# Mutating a minibinder against an OmpA family protein

The target was an OmpA family protein from Pseudomonadota.

Target sequence: MDLDFMADSATLEKSEVVELVAWLDKWRSEFPRLKSVTVDGLAPANAKDAKLLAKRRAEAATRAVQQLLEGTPVHTSSHLSSPSSTFKGGNYAGIDLVPFQEDLPDCSPVPTPGVKQGDPGGSRR

Starting minibinder: MSELMRAVGMSEVEIRMIVNRLIPVVARAIRRGEPVLEEIRRFLEENGIDTSDLRILESFLELLEEAAESGRIRQVVRELIEEVRRAQ

In silico complex, binder last:
Amino acid sequence: MDLDFMADSATLEKSEVVELVAWLDKWRSEFPRLKSVTVDGLAPANAKDAKLLAKRRAEAATRAVQQLLEGTPVHTSSHLSSPSSTFKGGNYAGIDLVPFQEDLPDCSPVPTPGVKQGDPGGSRR
Amino acid sequence: MSELMRAVGMSEVEIRMIVNRLIPVVARAIRRGEPVLEEIRRFLEENGIDTSDLRILESFLELLEEAAESGRIRQVVRELIEEVRRAQ
């Protein structure tokens, strides 16, 4: 998801925190544990003190994620938007969930050929 | 990649960010028996990416296949790539 910021602001608005909480709750049922979370703060290259702004956005988003996901590693970075990018005007922090590979749909043992032969109750996992 | 970046007005970093976000979207759709291609298209459209251009959709699916570490996700995405190619 992306946390939106007003131009020249690194203030994480309450409405964005509410959206973050709802989004994390949505994904908790699918991924009750996570390998990590990544946070990337962005600012447009033409913003005042753009590098510092991007860093402060990344830090604000990281604090919010850490408070909500205790014990999950958070990897933080910041960037300036490419001049050719139109994505959100560069005024956001991106948050990505990194699931464990074994928690994806097919990280199970190789299915036994006979298990799926029209026996719905015989499905493994 | 350069063609996709121009077509969607996004950097390579932003495109790869969107592709990585598709992994849990596809995983959820598979588990719930939901239409995977429609869930991918909906997610892309929600992020300002017009999937009515099937070349854009195909490019995202190809990147998704590359990024997926799950064999089931990769196989589903391969089948979707073939479907999109036939529709062109």

Every structure and outcome here was computed, and none was checked by experiment.

## R31K

Arg31, on the binder's second helix, formed a salt bridge with the target's Glu30 and hydrogen bonds to the backbones of Glu30 and Asp103. Placed in the starting design, which served as the first reference, R31K seemed unfavorable to predicted binding.

Lysine kept both interactions with Glu30 but lost the bond to Asp103. Arginine's branched tip can donate hydrogen bonds in several directions, so it probably linked these two parts of the target in a way that lysine could not.

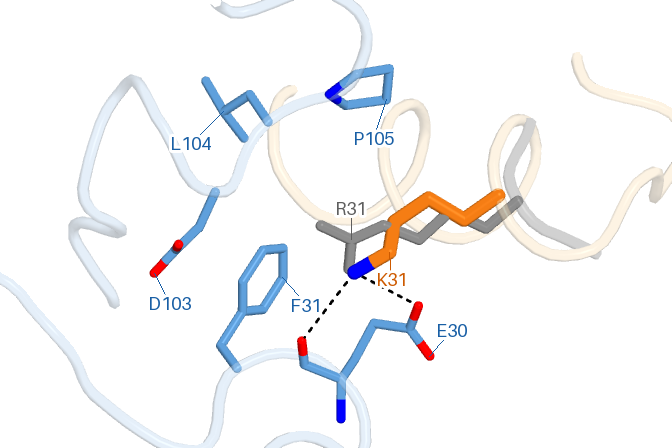
R31K near the target's Glu30 and Asp103, with the old side chain in gray, the new one in orange and target residues in blue. These views use one predicted model apiece and draw its polar contacts as dashes; the text follows the consensus of the predictions, so the two can differ.

## N47D

Asn47, on the binder's third helix, only grazed the target's Asp2 and Phe87. In silico, the N47D variant's affinity declined steeply relative to the reference.

The variant could not be placed reliably on the target. Aspartate is nearly the same shape as asparagine but carries a negative charge, so repulsion from Asp2 is a plausible cause.

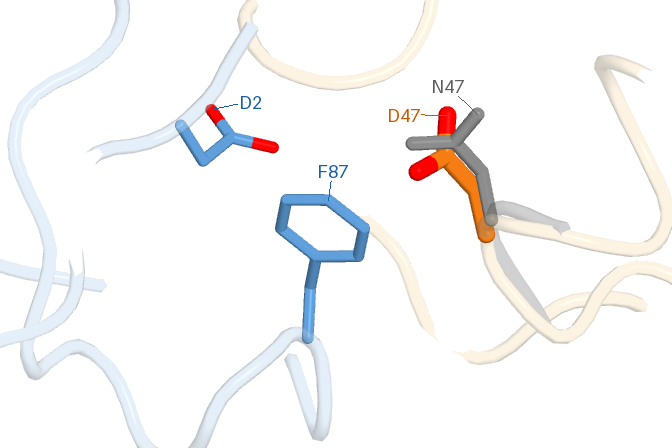
N47D, with the variant laid onto the reference pose near the target's Asp2 and Phe87.

## R28M

Arg28, on the binder's second helix, lay against the target's Trp27 and Glu30, close to the like charge of Lys26. Set against the reference, the predicted affinity of the R28M variant came out far behind.

Methionine touched all three target residues and removed the apparent charge conflict, so the contacts alone do not explain the drop. Arginine's attraction to the acidic Glu30 may have outweighed any repulsion from Lys26.

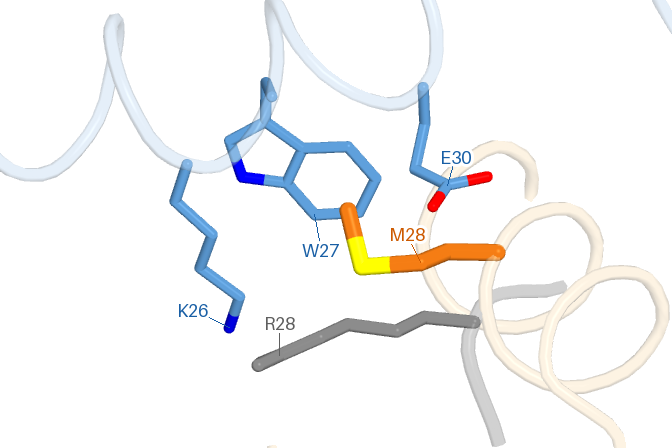
R28M beside the target's Lys26, Trp27 and Glu30.

## M17W

Met17, also on the binder's second helix, rested against the target's Phe87 and Tyr92. With M17W, the binder was predicted to engage the target much less readily.

No dependable binding arrangement emerged. Aromatic neighbors might seem to invite tryptophan, but its broad, rigid rings probably fit poorly where a slender, flexible chain had been.

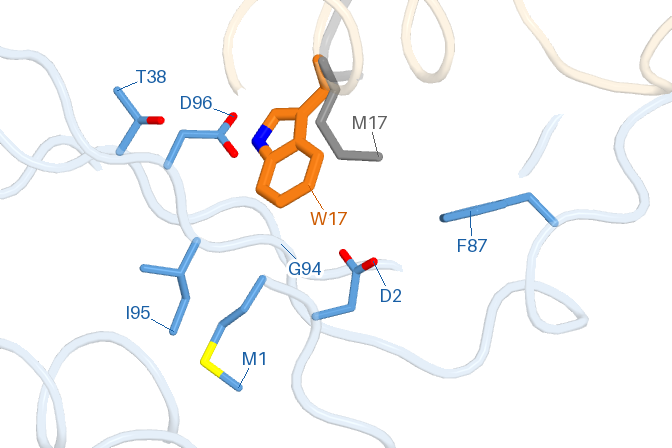
M17W, with the variant overlaid on the reference pose near the target's Asp2, Phe87 and Asp96.

## M17Q

M17Q replaced the same methionine, the one touching the target's Phe87 and Tyr92, with a polar side chain of similar length. The computed result was weaker binding.

Glutamine lost the aromatic contacts and only brushed the target's Asp40 and Asp96. It seemed to give up methionine's hydrophobic packing without gaining a firm polar interaction in return.

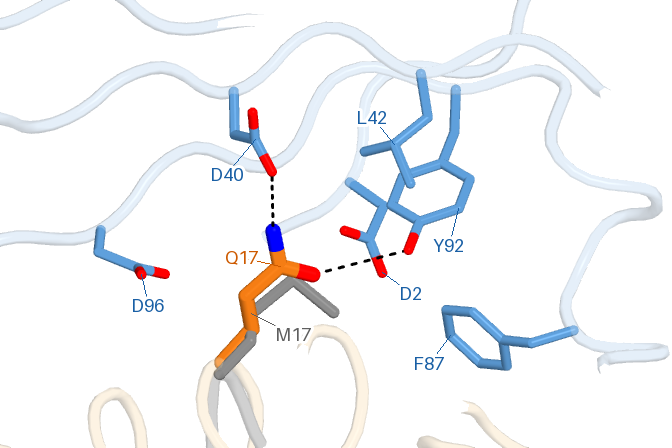
M17Q among the target's Asp40, Phe87, Tyr92 and Asp96.

## M10I

Met10 sat in the loop before the binder's second helix and leaned on the target's Phe87. In the reference, M10I appeared highly unfavorable to modelled binding.

The model found no convincing placement for this variant. Isoleucine is hydrophobic too, but it is shorter and branches next to the backbone. It may have failed to reach Phe87, or disturbed the loop where the binder's Gly9 hydrogen-bonded to the target's Thr86.

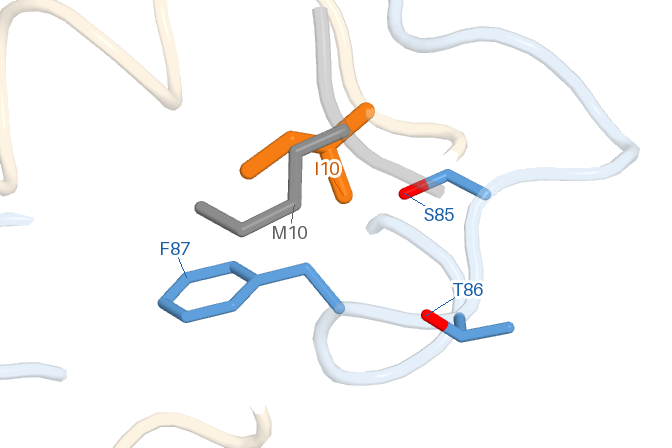
M10I next to the target's Ser85, Thr86 and Phe87.

## R31L

R31L put a nonpolar side chain in place of the binder arginine that linked the target's Glu30 and Asp103. In silico, affinity fell sharply relative to the reference.

The variant's position on the target was uncertain. Leucine's side chain can form neither a salt bridge nor hydrogen bonds, which likely explains why it fared even worse than lysine.

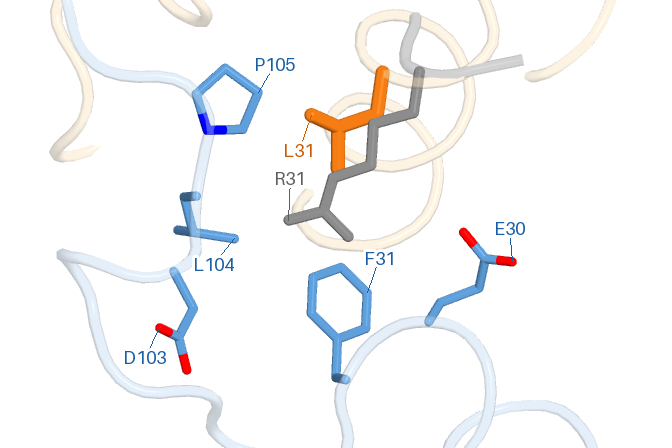
R31L near the target's Glu30, Phe31 and Asp103.

## P24L

Pro24, in the middle of the binder's second helix, touched the target's Trp27 and Phe31. The predicted affinity of the P24L variant came out ahead, and it became the new reference.

Leucine kept both aromatic contacts and reached on to the target's Leu97 and Pro99. Elsewhere, the binder's Arg31 gained contact with the target's Phe31, while the binder's Ser70 lost touch with the target's Leu104. Leucine probably filled this hydrophobic patch more completely. It also restored a backbone NH, which proline lacks, and that may have steadied the helix.

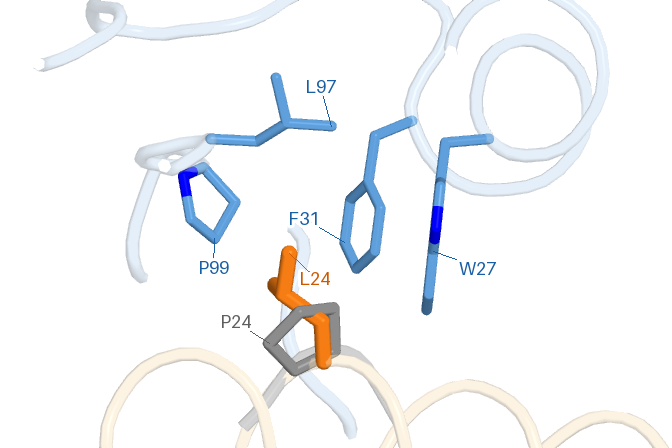
P24L against the target's Trp27, Phe31, Leu97 and Pro99.

## L24A

L24A trimmed the binder's new leucine, which met the target's Trp27, Phe31, Leu97 and Pro99, to a methyl group. The binder was now expected to bind the target far less readily.

It no longer settled into a reliable pose. Alanine is an excellent helix former, so this result suggests that leucine's advantage owed more to filling the patch than to simply replacing proline.

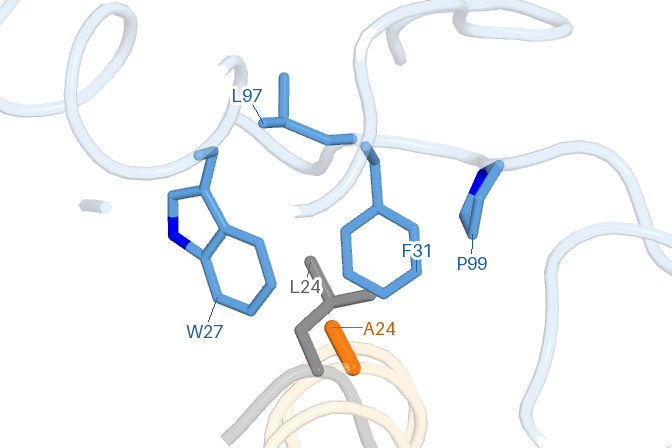
L24A facing the target's Trp27, Phe31, Leu97 and Pro99.

## R31L, revisited

R31L was next made in the reference carrying Leu24, where the binder's Arg31 touched the target's Phe31 as well as bonding to Glu30 and Asp103. The computation gave much weaker binding.

This time there was a pose to inspect. Leucine touched the target's Pro105 but kept none of arginine's interactions. The binder's Arg32 gained packing with the target's Glu30, and its Ile23 lost the target's Leu104. A new hydrophobic contact was apparently a poor trade for the polar links.

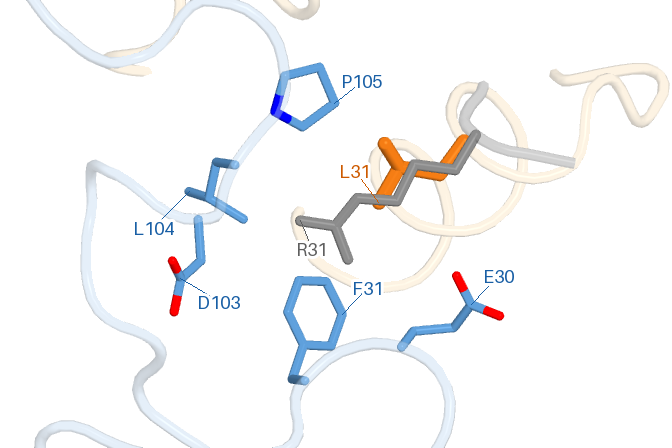
R31L among the target's Glu30, Phe31, Asp103 and Pro105.

## R78K

Arg78, on the binder's fifth helix, had no lasting contact with the target. R78K seemed inconsequential for predicted binding, and the reference stayed as it was.

Lysine did not engage the target either. The same swap had been costly at binder position 31, but here there were no target hydrogen bonds to lose, and retaining the charge was presumably enough.

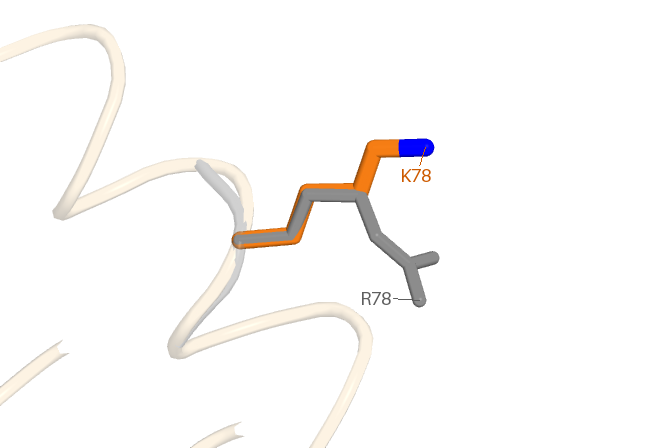
R78K, with the old binder laid onto the new pose and no target residue close enough to draw.

## S70N

In the reference, Ser70 sat in the loop before the binder's fifth helix and hydrogen-bonded to the backbone of the target's Pro105. The S70N variant's modelled affinity declined.

Asparagine lost that bond and rested against the target's Leu104. The binder's Met17 picked up the target's Asp40 and Leu42, but its Arg21, Ile23 and Glu69 gave up contacts with the target's Asp96, Leu104 and Gln101, respectively. Serine's short reach may have suited this close approach, with the larger amide nudging the whole interface.

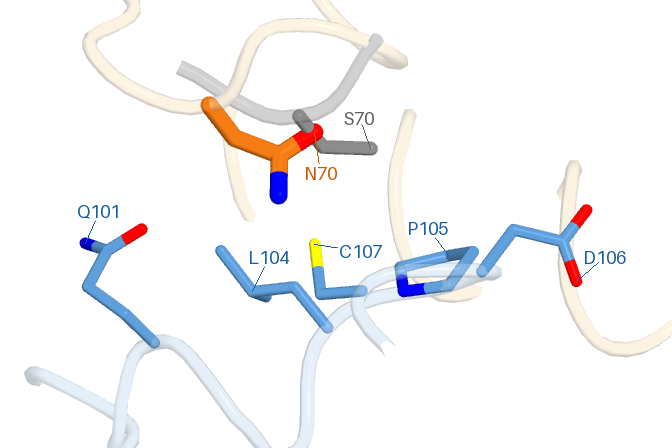
S70N beside the target's Gln101, Leu104 and Pro105.

## R21I

Arg21, on the binder's second helix, formed salt bridges with the target's Asp2 and Asp96 and a hydrogen bond to the backbone of Met1. Against the reference, the R21I variant's predicted affinity came out a long way behind.

The prediction yielded no trustworthy complex. Short and uncharged, isoleucine would have left those aspartates without their partner, probably removing a main anchor on the target's strands.

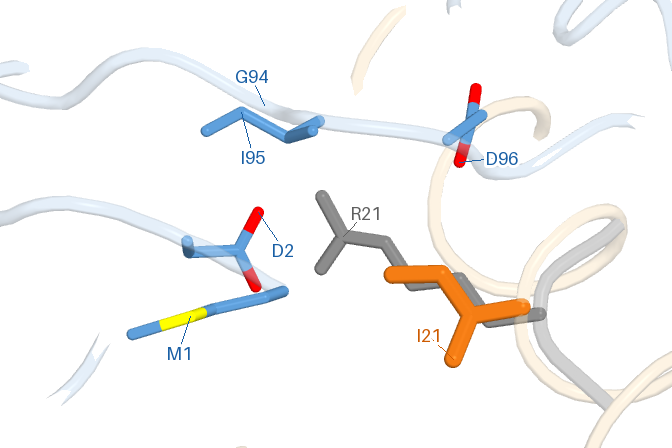
R21I near the target's Met1, Asp2 and Asp96.

## R28M, revisited

R28M was also tried alongside Leu24, with the binder's Arg28 still lying against the target's Trp27 and Glu30 and near Lys26. The binder was predicted to bind less readily, though the setback was smaller than before.

Methionine retained contact with Trp27 and Glu30. The binder's Arg32 gained packing with that glutamate, while its Ile23 lost the target's Leu104 and its Glu69 lost a hydrogen bond to the target's Gln101. Both results suggest that a positive charge was useful here, despite the neighboring lysine.

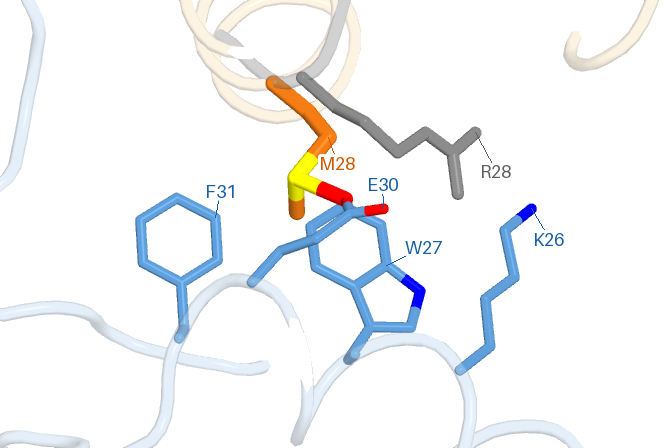
R28M alongside the target's Lys26, Trp27, Glu30 and Phe31.

## M17R

In the Leu24 reference, the binder's Met17 made only glancing contact with the target's Asp2, Phe87, Tyr92 and Asp96. Much tighter binding was computed for M17R, and this variant became the reference.

Arginine formed salt bridges with the target's Asp40 and Asp96 and a hydrogen bond to Tyr92. The binder's Glu14 and Arg28 also gained packing with the target's Tyr92 and Lys26, respectively, although its Glu69 lost the bond to Gln101.

Methionine's original aromatic neighbors had made this site look hydrophobic, but it also held acidic groups within reach of a long side chain. Arginine likely offered the length and charge to pair with the aspartates that glutamine had only brushed.

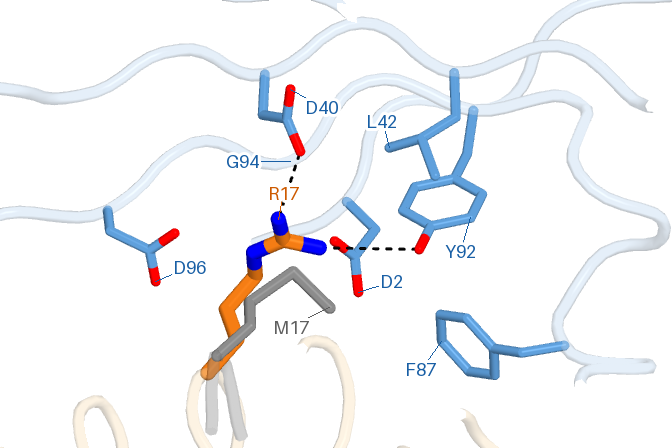
M17R among the target's Asp40, Tyr92 and Asp96.

## M5A

Met5, on the binder's first helix, made faint contact with the target's Ser84. M5A appeared to make little difference to predicted binding, and it was not carried forward.

Alanine had no consistent contact with the target. The lost touch lay at the edge of the interface and had presumably contributed little.

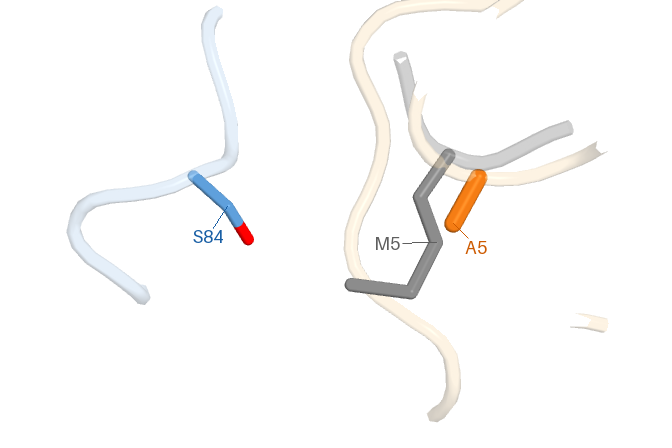
M5A near the target's Ser84.

## R17L

R17L replaced the binder arginine that paired with the target's Asp40 and Asp96 and hydrogen-bonded to Tyr92. In silico, affinity dropped far below that of the reference.

Leucine lay against Asp40 and Tyr92 but made none of those polar bonds. The binder's Gly9, Val13 and Glu69 gained contacts with the target, while its Arg21, Val25 and Arg28 lost some. Simply occupying the site was apparently not enough, which supports charge pairing as the source of arginine's advantage.

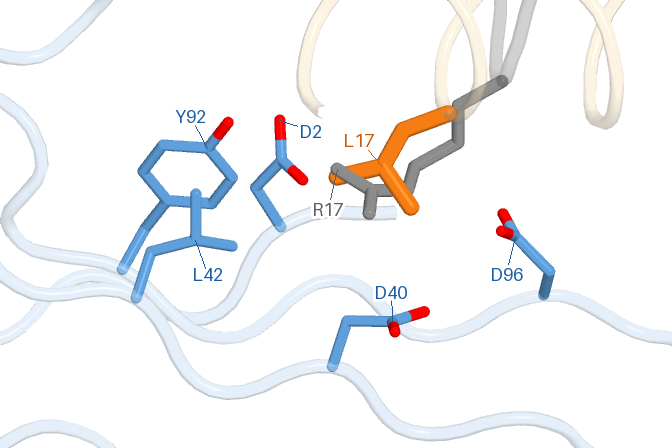
R17L beside the target's Asp40, Tyr92 and Asp96.

## The best design and what the target wants

The best design carried P24L and M17R. It had a confidently modelled interface and was predicted to bind far better than the starting design.

Final sequence: MSELMRAVGMSEVEIRRIVNRLILVVARAIRRGEPVLEEIRRFLEENGIDTSDLRILESFLELLEEAAESGRIRQVVRELIEEVRRAQ

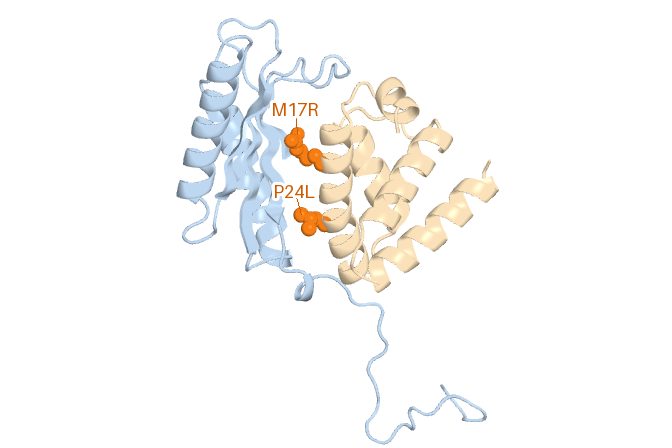
The whole final complex, with the target in pale blue, the binder in pale orange and the P24L and M17R side chains as orange spheres.

The predictions favor a binder whose second helix presents arginines on either side of a hydrophobic center. At one end, Arg17 and Arg21 paired with the target's acidic strand residues Asp2, Asp40 and Asp96. At the other, Arg28 lay against the target's Trp27 and Glu30, and Arg31 linked Glu30 to the backbone of Asp103. Between them, position 24 did best with leucine, which was large enough to cover the target's Trp27, Phe31 and Pro99.

In the binder's loops, the predictions favor flexible Met10 against the target's Phe87 and small, polar Ser70 beside the target's Pro105. They argue against replacing the interface arginines with nonpolar residues, using lysine at position 31, shrinking position 24 or putting a negative charge at position 47 near the target's Asp2. Binder positions 5 and 78 tolerated the mutations tried but gained nothing from them.